Mutating a nanobody against ribosome-binding factor A

The target is bacterial ribosome-binding factor A: MSIKHERLEGTILKEVSEILSTVIKNPKYGFVTVTDVQVTRDISFANIYVSFLNTKDVKSQDRLEELKRVKGVVRGELAKRLKIRKVPELIFKIDDSIDKGNRIEEILEDLKKTKE

The starting nanobody, numbered sequentially along its chain: EVQLVESGGGLVEAGGSLRLSCVASGLTSGLKHMAWFRQVPGQEREFVSHIIWIIGSTYYADSVKGRFTISRDNAKNAMYLQMNELKPDDTAVYYCAAVNRRRGPLNSPEAYAFWGQGTQVTVSS

Co-folded model of the target and the binder:
Amino acid sequence: MSIKHERLEGTILKEVSEILSTVIKNPKYGFVTVTDVQVTRDISFANIYVSFLNTKDVKSQDRLEELKRVKGVVRGELAKRLKIRKVPELIFKIDDSIDKGNRIEEILEDLKKTKE
Amino acid sequence: EVQLVESGGGLVEAGGSLRLSCVASGLTSGLKHMAWFRQVPGQEREFVSHIIWIIGSTYYADSVKGRFTISRDNAKNAMYLQMNELKPDDTAVYYCAAVNRRRGPLNSPEAYAFWGQGTQVTVSS
């Protein structure tokens, strides 16, 4: 929509990234990176795209479910940091557009080694 | 509107180094993503590296990991690609790309709205 709307997405990306680094401190989950934020035109929902670094021992979907359990805490912290009257509901989604290729290549390399 | 200008390309011997620069100008306050792509004539643009502009997180294609380093300078509104241990296979036109709101996967050219003119990198054997 507007430059104001795009700036809100950037602000949410930055603030949620900082909040997640504070809220998620359990080593089991590894590192979470917010890769993108897309807010609906009416600001009702924010799609928060995340990538999980070093998640080979734990499936990304399992880590996503853990992240969803803290959604309320994250939104509450976001509301404190934003200076807007309408704070969107957060929807966490896996973004594996950068990691997906690496994961597939590792599997293929392992298969090559075992079949040689 | 965002304008991107690349520089730093040239001819270099295998094993050598080059540093590419991309300076962004115009309405840059909304930028979320910047990336480097490269293209050999007759082939599609290939992902090289990406940086999440707002938070500084970086990503690399497997073919360049450990040899290339993407970085940014907020004061100059500039992105850099340090290319070390260059190989003849790295020969290509290198493009700077940027977007406010991605249009697709971040490792795909379709994600990006703004593109530079490209700078030629030629690595001789």
């Amino acid at each position: 929509m507007s430059i104001k709307h795009e700036r809100l997405e950037g602000t949410i990306l930055k603030e949620v990234s900082e909040i997640l680094s504070t809220v998620i401190k359990n080593p089991k989950y590894g590192f979470v990176t917010v890769t993108d934020v897309q807010v609906t035109r009416d600001i009702s929902f924010a799609n928060i795209y995340v990538s999980f670094l070093n998640t080979k021992d734990v499936k990304s979907q399992d880590r996503l479910e853990e992240l969803k359990r803290v959604k309320g805490v994250v939104r509450g912290e976001l509301a404190k940091r934003l200076k807007i009257r309408k704070v969107p509901e957060l929807i966490f989604k896996i973004d594996d557009s950068i990691d997906k290729g690496n994961r597939i290549e590792e599997i293929l390399e392992d298969l090559k080694k075992t079949k040689e | 509107e965002v304008q991107l200008v690349e520089s730093g390309g040239g001819l270099v011997e295998a094993g050598g180094s080059l540093r590419l620069s991309c300076v962004a100008s115009g309405l840059t306050s909304g930028l979320k993503h910047m990336a480097w792509f490269r293209q050999v004539p007759g082939q599609e643009r290939e992902f090289v590296s990406h940086i999440i502009w707002i938070i500084g997180s970086t990503y690399y294609a497997d073919s360049v990991k450990g040899r290339f380093t993407i970085s940014r300078d907020n004061a100059k509104n500039a992105m850099y690609l340090q290319m070390n241990e260059l190989k003849p296979d790295d020969t290509a036109v290198y493009y700077c790309a940027a977007v406010n709101r991605r249009r697709g996967p971040l490792n795909s050219p379709e994600a990006y709205a703004f593109w530079g003119q490209g700078t030629q990198v030629t690595v001789s054997s």

All structures and binding effects here are computed, not measured.

As far as binding the target goes, Y59→T/R102→N is predicted to be highly detrimental relative to the starting design. Y59 in CDR2 rests against target I98, while R102 in CDR3 forms salt bridges with target D36 and D95. The mutant has no reliable pose, and the effects of losing the ring and the charge cannot be separated. The starting design remains the current lead.

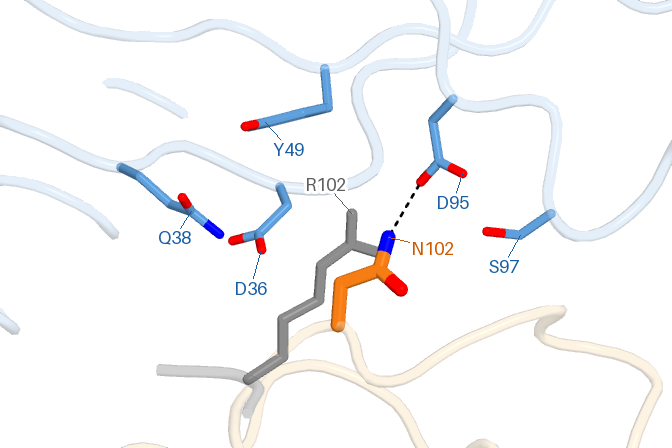
R102→N near target D36, D95 and S97, with the old side chain gray, the new one orange and target residues blue. The close-ups each come from a single predicted structure, whose polar contacts are dashed; the text goes by what most predictions agree on, which may be fewer bonds.

Applied to the current lead, S57→G is predicted to be neutral for binding. S57 in CDR2 only grazes target T33, and glycine makes no lasting contact, so there is probably little to lose. The serine stays.

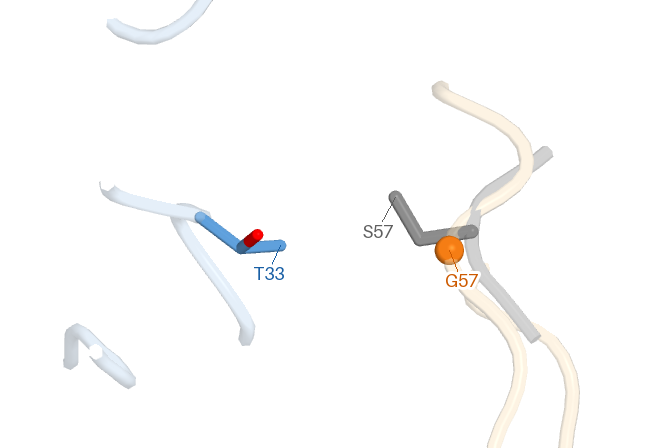
S57→G beside target T33.

I'd call L106→Q a predicted loser for binding. L106 in CDR3 lies against target I98 and hydrogen-bonds through its backbone to target S97. The mutant cannot be placed with confidence. A polar amide is plausibly a poorer partner for isoleucine, and the leucine stays.

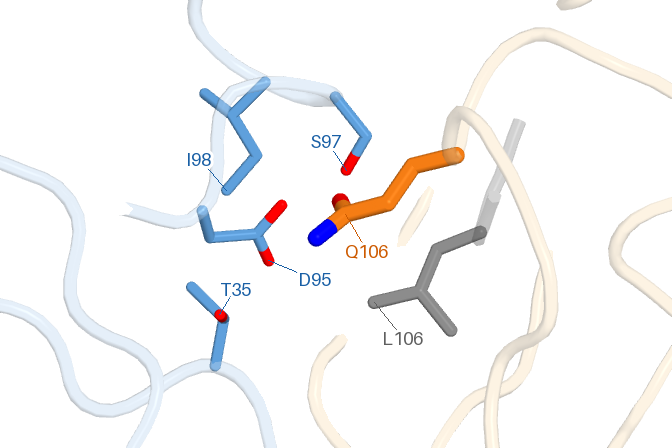
L106→Q near target S97 and I98.

For binding, N100→A is computed to be neutral. N100 in CDR3 touches and hydrogen-bonds to E6 on a target helix. Alanine keeps only the packing, which suggests that the hydrogen bond adds little. The current lead is unchanged.

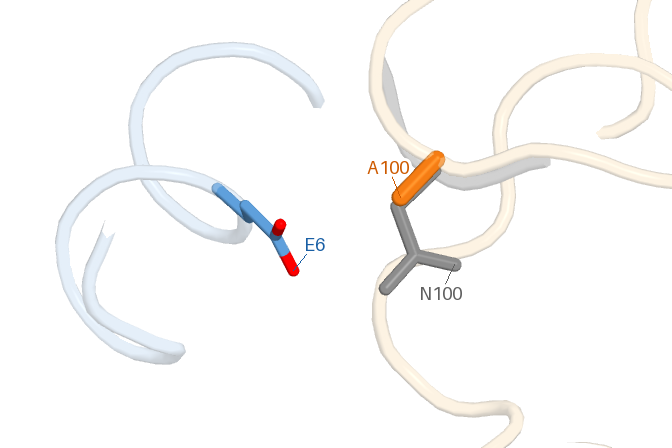
N100→A beside target E6.

In this binder, L27→T is expected to make little difference to binding. L27 in CDR1 packs against target I3, which the smaller threonine only brushes, while binder R101 picks up target M1. The I3 contact may be dispensable or offset by that gain. The mutation is not kept.

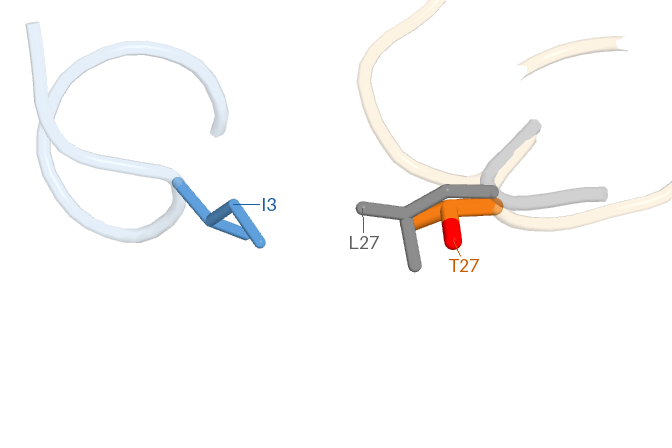
L27→T beside target I3.

I'd call Y59→F a predicted winner for binding. Without the hydroxyl, the ring keeps target I98 and also meets T33 on a target strand. Elsewhere, binder I55 gains target S17 and binder R101 gains target M1. A wholly nonpolar ring seems to settle better among the isoleucine and threonine methyl groups. This design becomes the current lead.

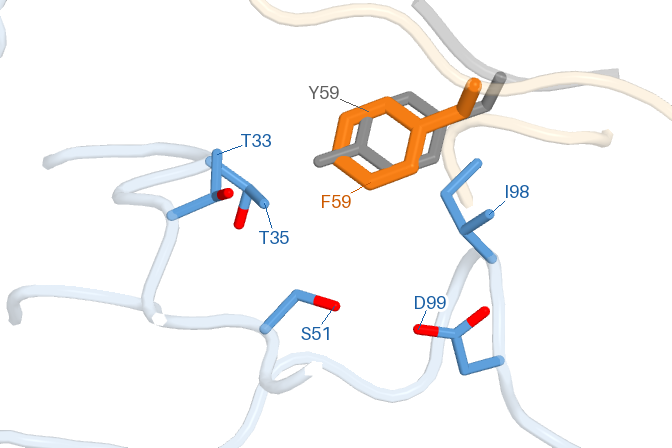
Y59→F near target T33, T35 and I98.

As far as predicted binding goes, I55→Y is detrimental. I55 in CDR2 sits against L13 and S17 on the target helix. Tyrosine keeps S17 but trades L13 for K14, and binder H50 picks up target I98. Giving up the hydrophobic contact with the leucine is the likely cost, and I55 stays.

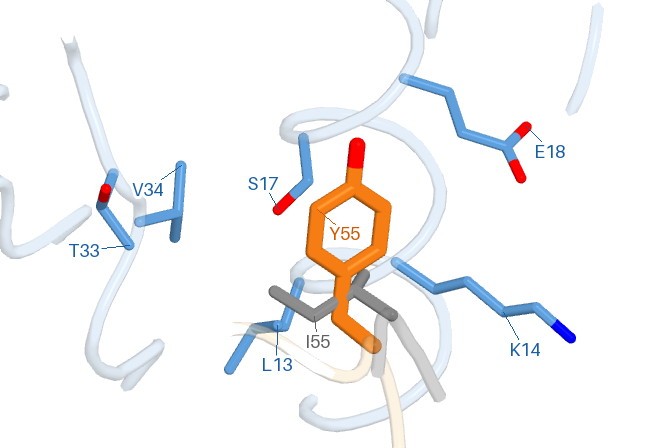
I55→Y near target L13, K14 and S17.

Applied to the current lead, F59→V is predicted to be very detrimental to binding. Valine still touches target I98 but loses T33, and a hydrogen bond gained from binder H33 to the target T35 backbone does not compensate. Being nonpolar is apparently not enough without the ring's size and reach, so F59 stays.

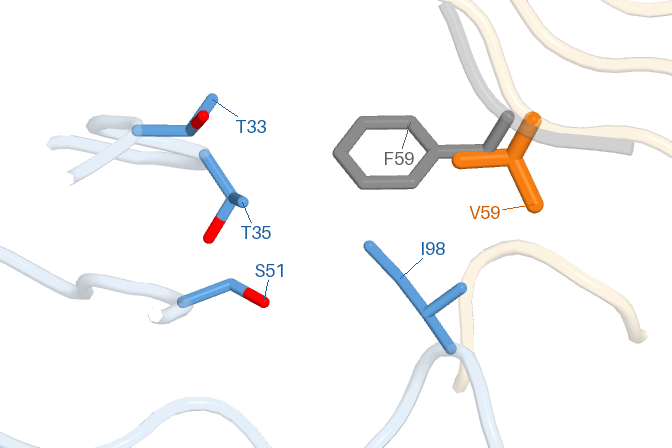
F59→V near target T33, T35 and I98.

I'd call I55→T/F59→Y a loser for modelled binding. Threonine only skims target L13, K14 and S17, where isoleucine rests on L13 and S17. The restored tyrosine keeps target I98 but drops T33, while binder H33 gains a hydrogen bond to the target T35 backbone. Tyrosine already trails phenylalanine here, so the threonine's share is uncertain. Neither mutation is kept.

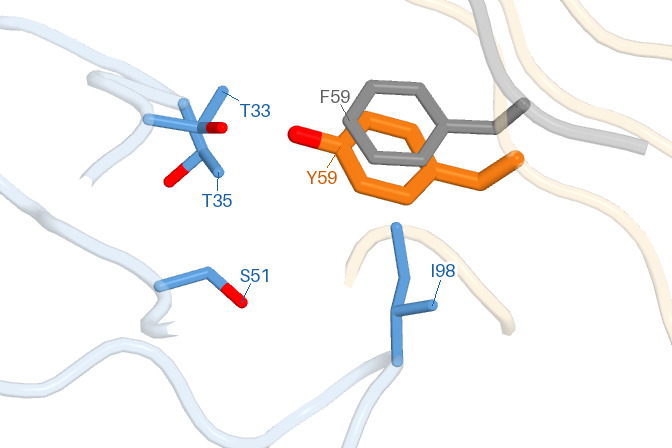
F59→Y near target T33, T35 and I98.

For binding the target, I54→L/L106→Q is computed to be detrimental. I54 in CDR2 covers G10 and K14 on the target helix, whereas the differently branched leucine reaches only G10. Q106 this time contacts target I98 and bonds through its backbone to target S97, but binder R102 loses its hydrogen bond to S97. Since L106→Q scores as a loss on its own, the effect of I54→L is unresolved. The current lead stands.

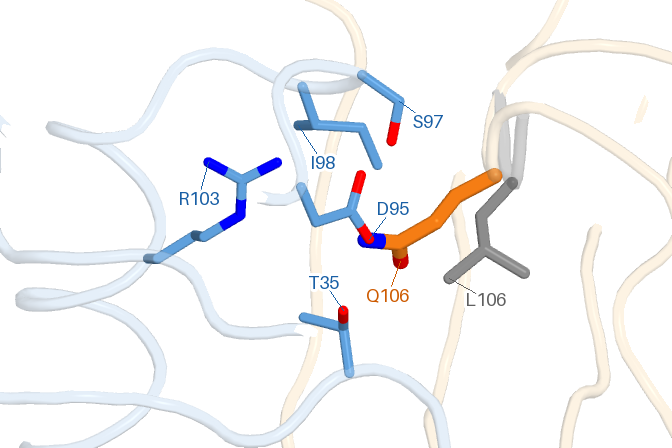
L106→Q near target S97 and I98, with the old binder laid onto the new pose.

In this binder, R102→N alone is predicted to weaken binding severely. The arginine pairs with target D36 and D95 and hydrogen-bonds to target S97, while the mutant has no dependable pose. A short, uncharged amide presumably cannot span these acids, which could also account for the earlier Y59→T/R102→N result. R102 stays.

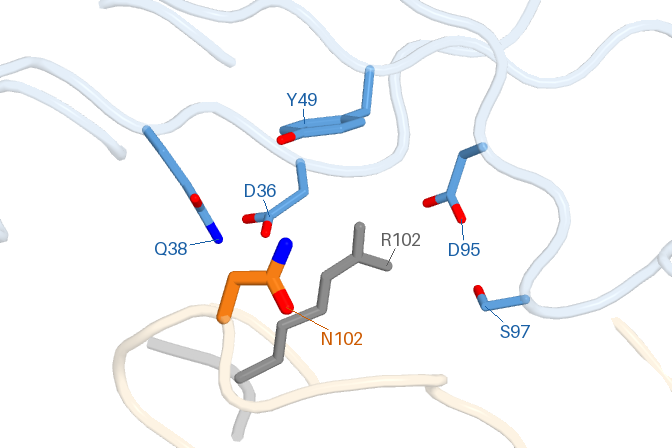
R102→N near target D36, D95 and S97, with the variant laid onto the earlier design's pose.

I'd call S29→D a winner for predicted binding. S29 in CDR1 hydrogen-bonds to R7 on the target helix, and aspartate packs against that arginine and forms a salt bridge with it. Adding a complementary charge to an existing polar contact is the likely benefit. This design, carrying D29 and F59, is now the current lead.

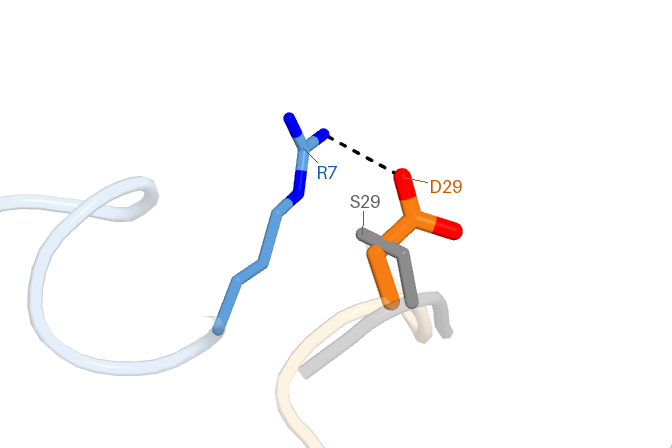
S29→D beside target R7.

As far as binding goes, R102→K is expected to be detrimental. Lysine still touches target D36 but loses the salt bridges to D36 and D95 and the hydrogen bond to target S97. Elsewhere, binder H50 and R101 gain target I98 and Q38, respectively, and binder I55 loses target S17. The site seems to need arginine's broad guanidinium group as well as its charge, so R102 stays.

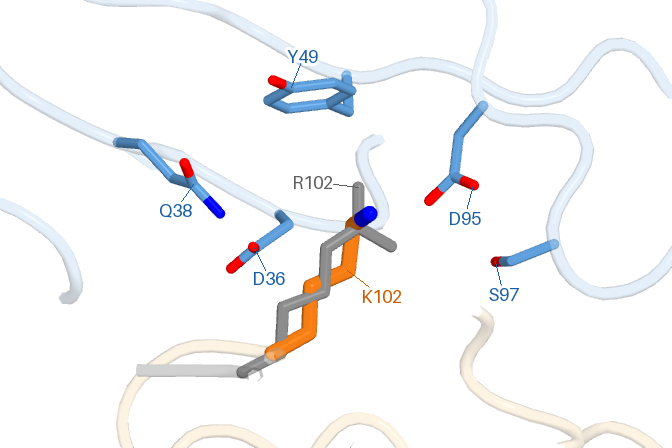
R102→K near target D36, D95 and S97.

Applied to the current lead, D29→E/R101→I is predicted to be strongly detrimental to binding. Glutamate keeps the salt bridge to target R7 but not the packing. R101 in CDR3 pairs with target E9 and hydrogen-bonds to the target V39 backbone, and isoleucine can do neither, retaining only the contact with target M1. Binder H33 also lets go of target D36. The missing arginine looks the larger loss, though this design cannot separate the mutations. Both are dropped.

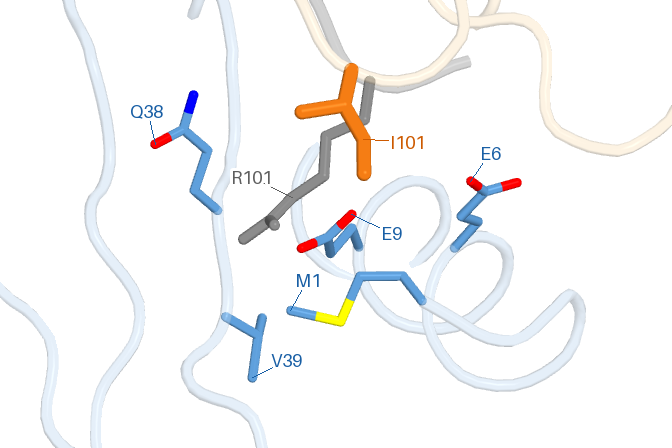
R101→I near target M1, E9 and V39.

I'd call R101→K a heavy loser for computed binding. Lysine preserves the salt bridge with target E9 but gives up the packing against target M1 and E9 and the hydrogen bond to the target V39 backbone. Charge alone again appears insufficient, probably because arginine can serve the acid and the backbone at once. R101 stays.

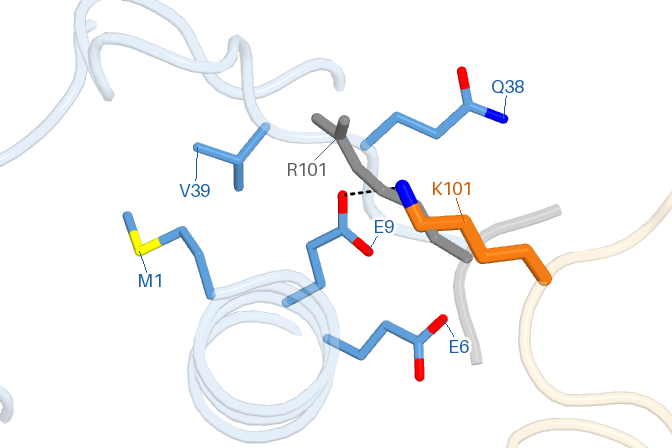
R101→K near target M1, E9 and V39.

As far as predicted binding goes, I52→R/L106→V is highly detrimental. I52 in CDR2 nestles against L13 on the target helix and T35 on a target strand, while L106 contacts target S97 and I98. No trustworthy pose emerges for the mutant. A long, charged residue may not fit that largely nonpolar spot, and valine may fall short of I98, but either could be responsible. The current lead is unchanged.

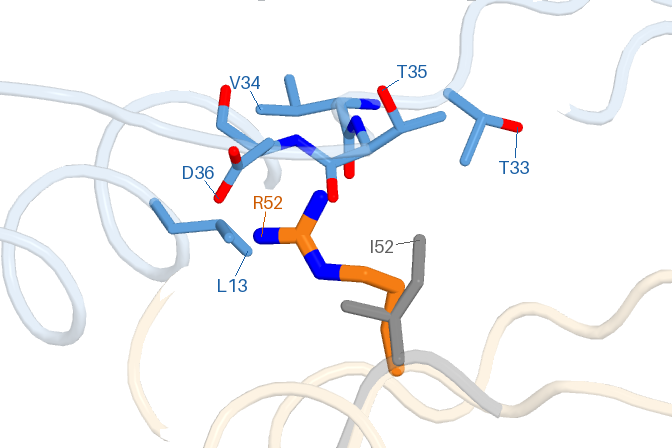
I52→R near target L13 and T35, with the variant laid onto the earlier design's pose.

In this binder, G30→A/I52→V is predicted to be beneficial for binding. G30 in CDR1 has no stable target contact, whereas alanine's methyl group meets target I3 and E6. V52 holds target L13 and T35 as isoleucine does, and binder I54 gains L13. The alanine may fill a gap and the valine may let CDR2 sit closer, but neither is tested alone. Both join the current lead.

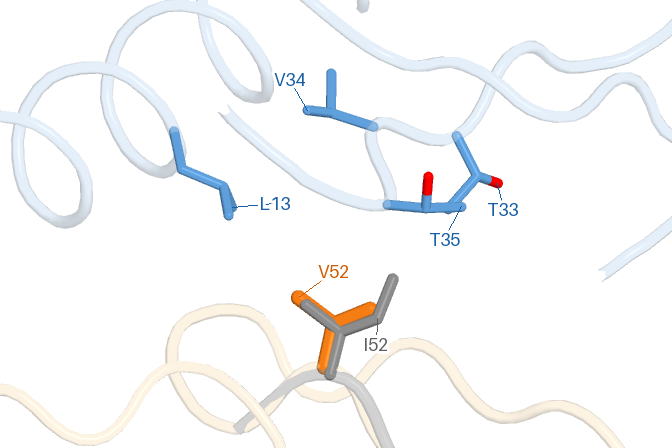
I52→V near target L13 and T35.

I'd call I54→W/I55→Y a major loser for predicted binding. Tryptophan keeps target K14 but loses G10 and L13, and tyrosine shifts from target L13 and S17 to S17 and E18. Neither ring touches L13, suggesting that they are too bulky for this face of the helix. I55→Y is already unfavorable alone, and the tryptophan may add to that. Neither is kept.

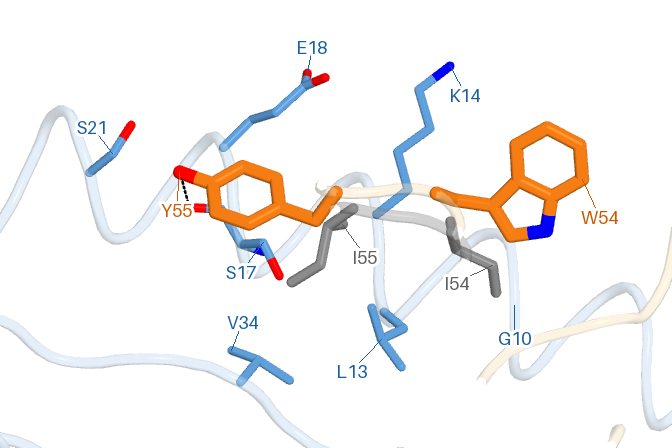
I54→W/I55→Y near target G10, L13, K14, S17 and E18.

The best design overall carries S29→D/G30→A/I52→V/Y59→F. It is predicted to bind far better than the starting nanobody, with a confidently modelled interface.

Its sequence is: EVQLVESGGGLVEAGGSLRLSCVASGLTDALKHMAWFRQVPGQEREFVSHIVWIIGSTFYADSVKGRFTISRDNAKNAMYLQMNELKPDDTAVYYCAAVNRRRGPLNSPEAYAFWGQGTQVTVSS

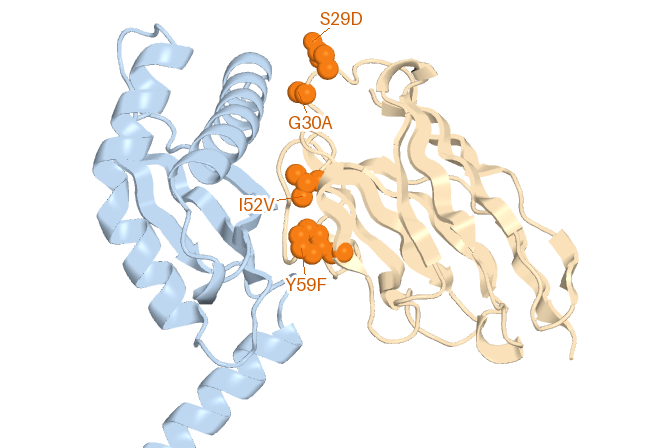
The final complex, with the target pale blue, the binder pale orange and side chains that differ from the start as orange spheres.

Against this target, the predictions favor arginine at binder positions 101 and 102. R101 engages target E9 and the V39 backbone, and R102 engages target D36, D95 and S97. Even lysine is a poor substitute at either. Binder K32 and H33 also address this acidic surface, though neither is varied here. Opposite target R7, aspartate is favored over serine at binder position 29.

The nonpolar contacts appear to depend on fit. The predictions favor compact aliphatic side chains at binder positions 52, 54 and 55 around target L13, phenylalanine at 59 against target T33, T35 and I98, and leucine at 106 against I98. A30, beside target I3 and E6, is supported only together with V52. Binder positions 27, 57 and 100 tolerate the smaller residues tried. The changes to avoid, by these predictions, are replacing either arginine, shrinking F59 or restoring its hydroxyl, putting glutamine at 106, and crowding the target helix with large rings at 54 and 55.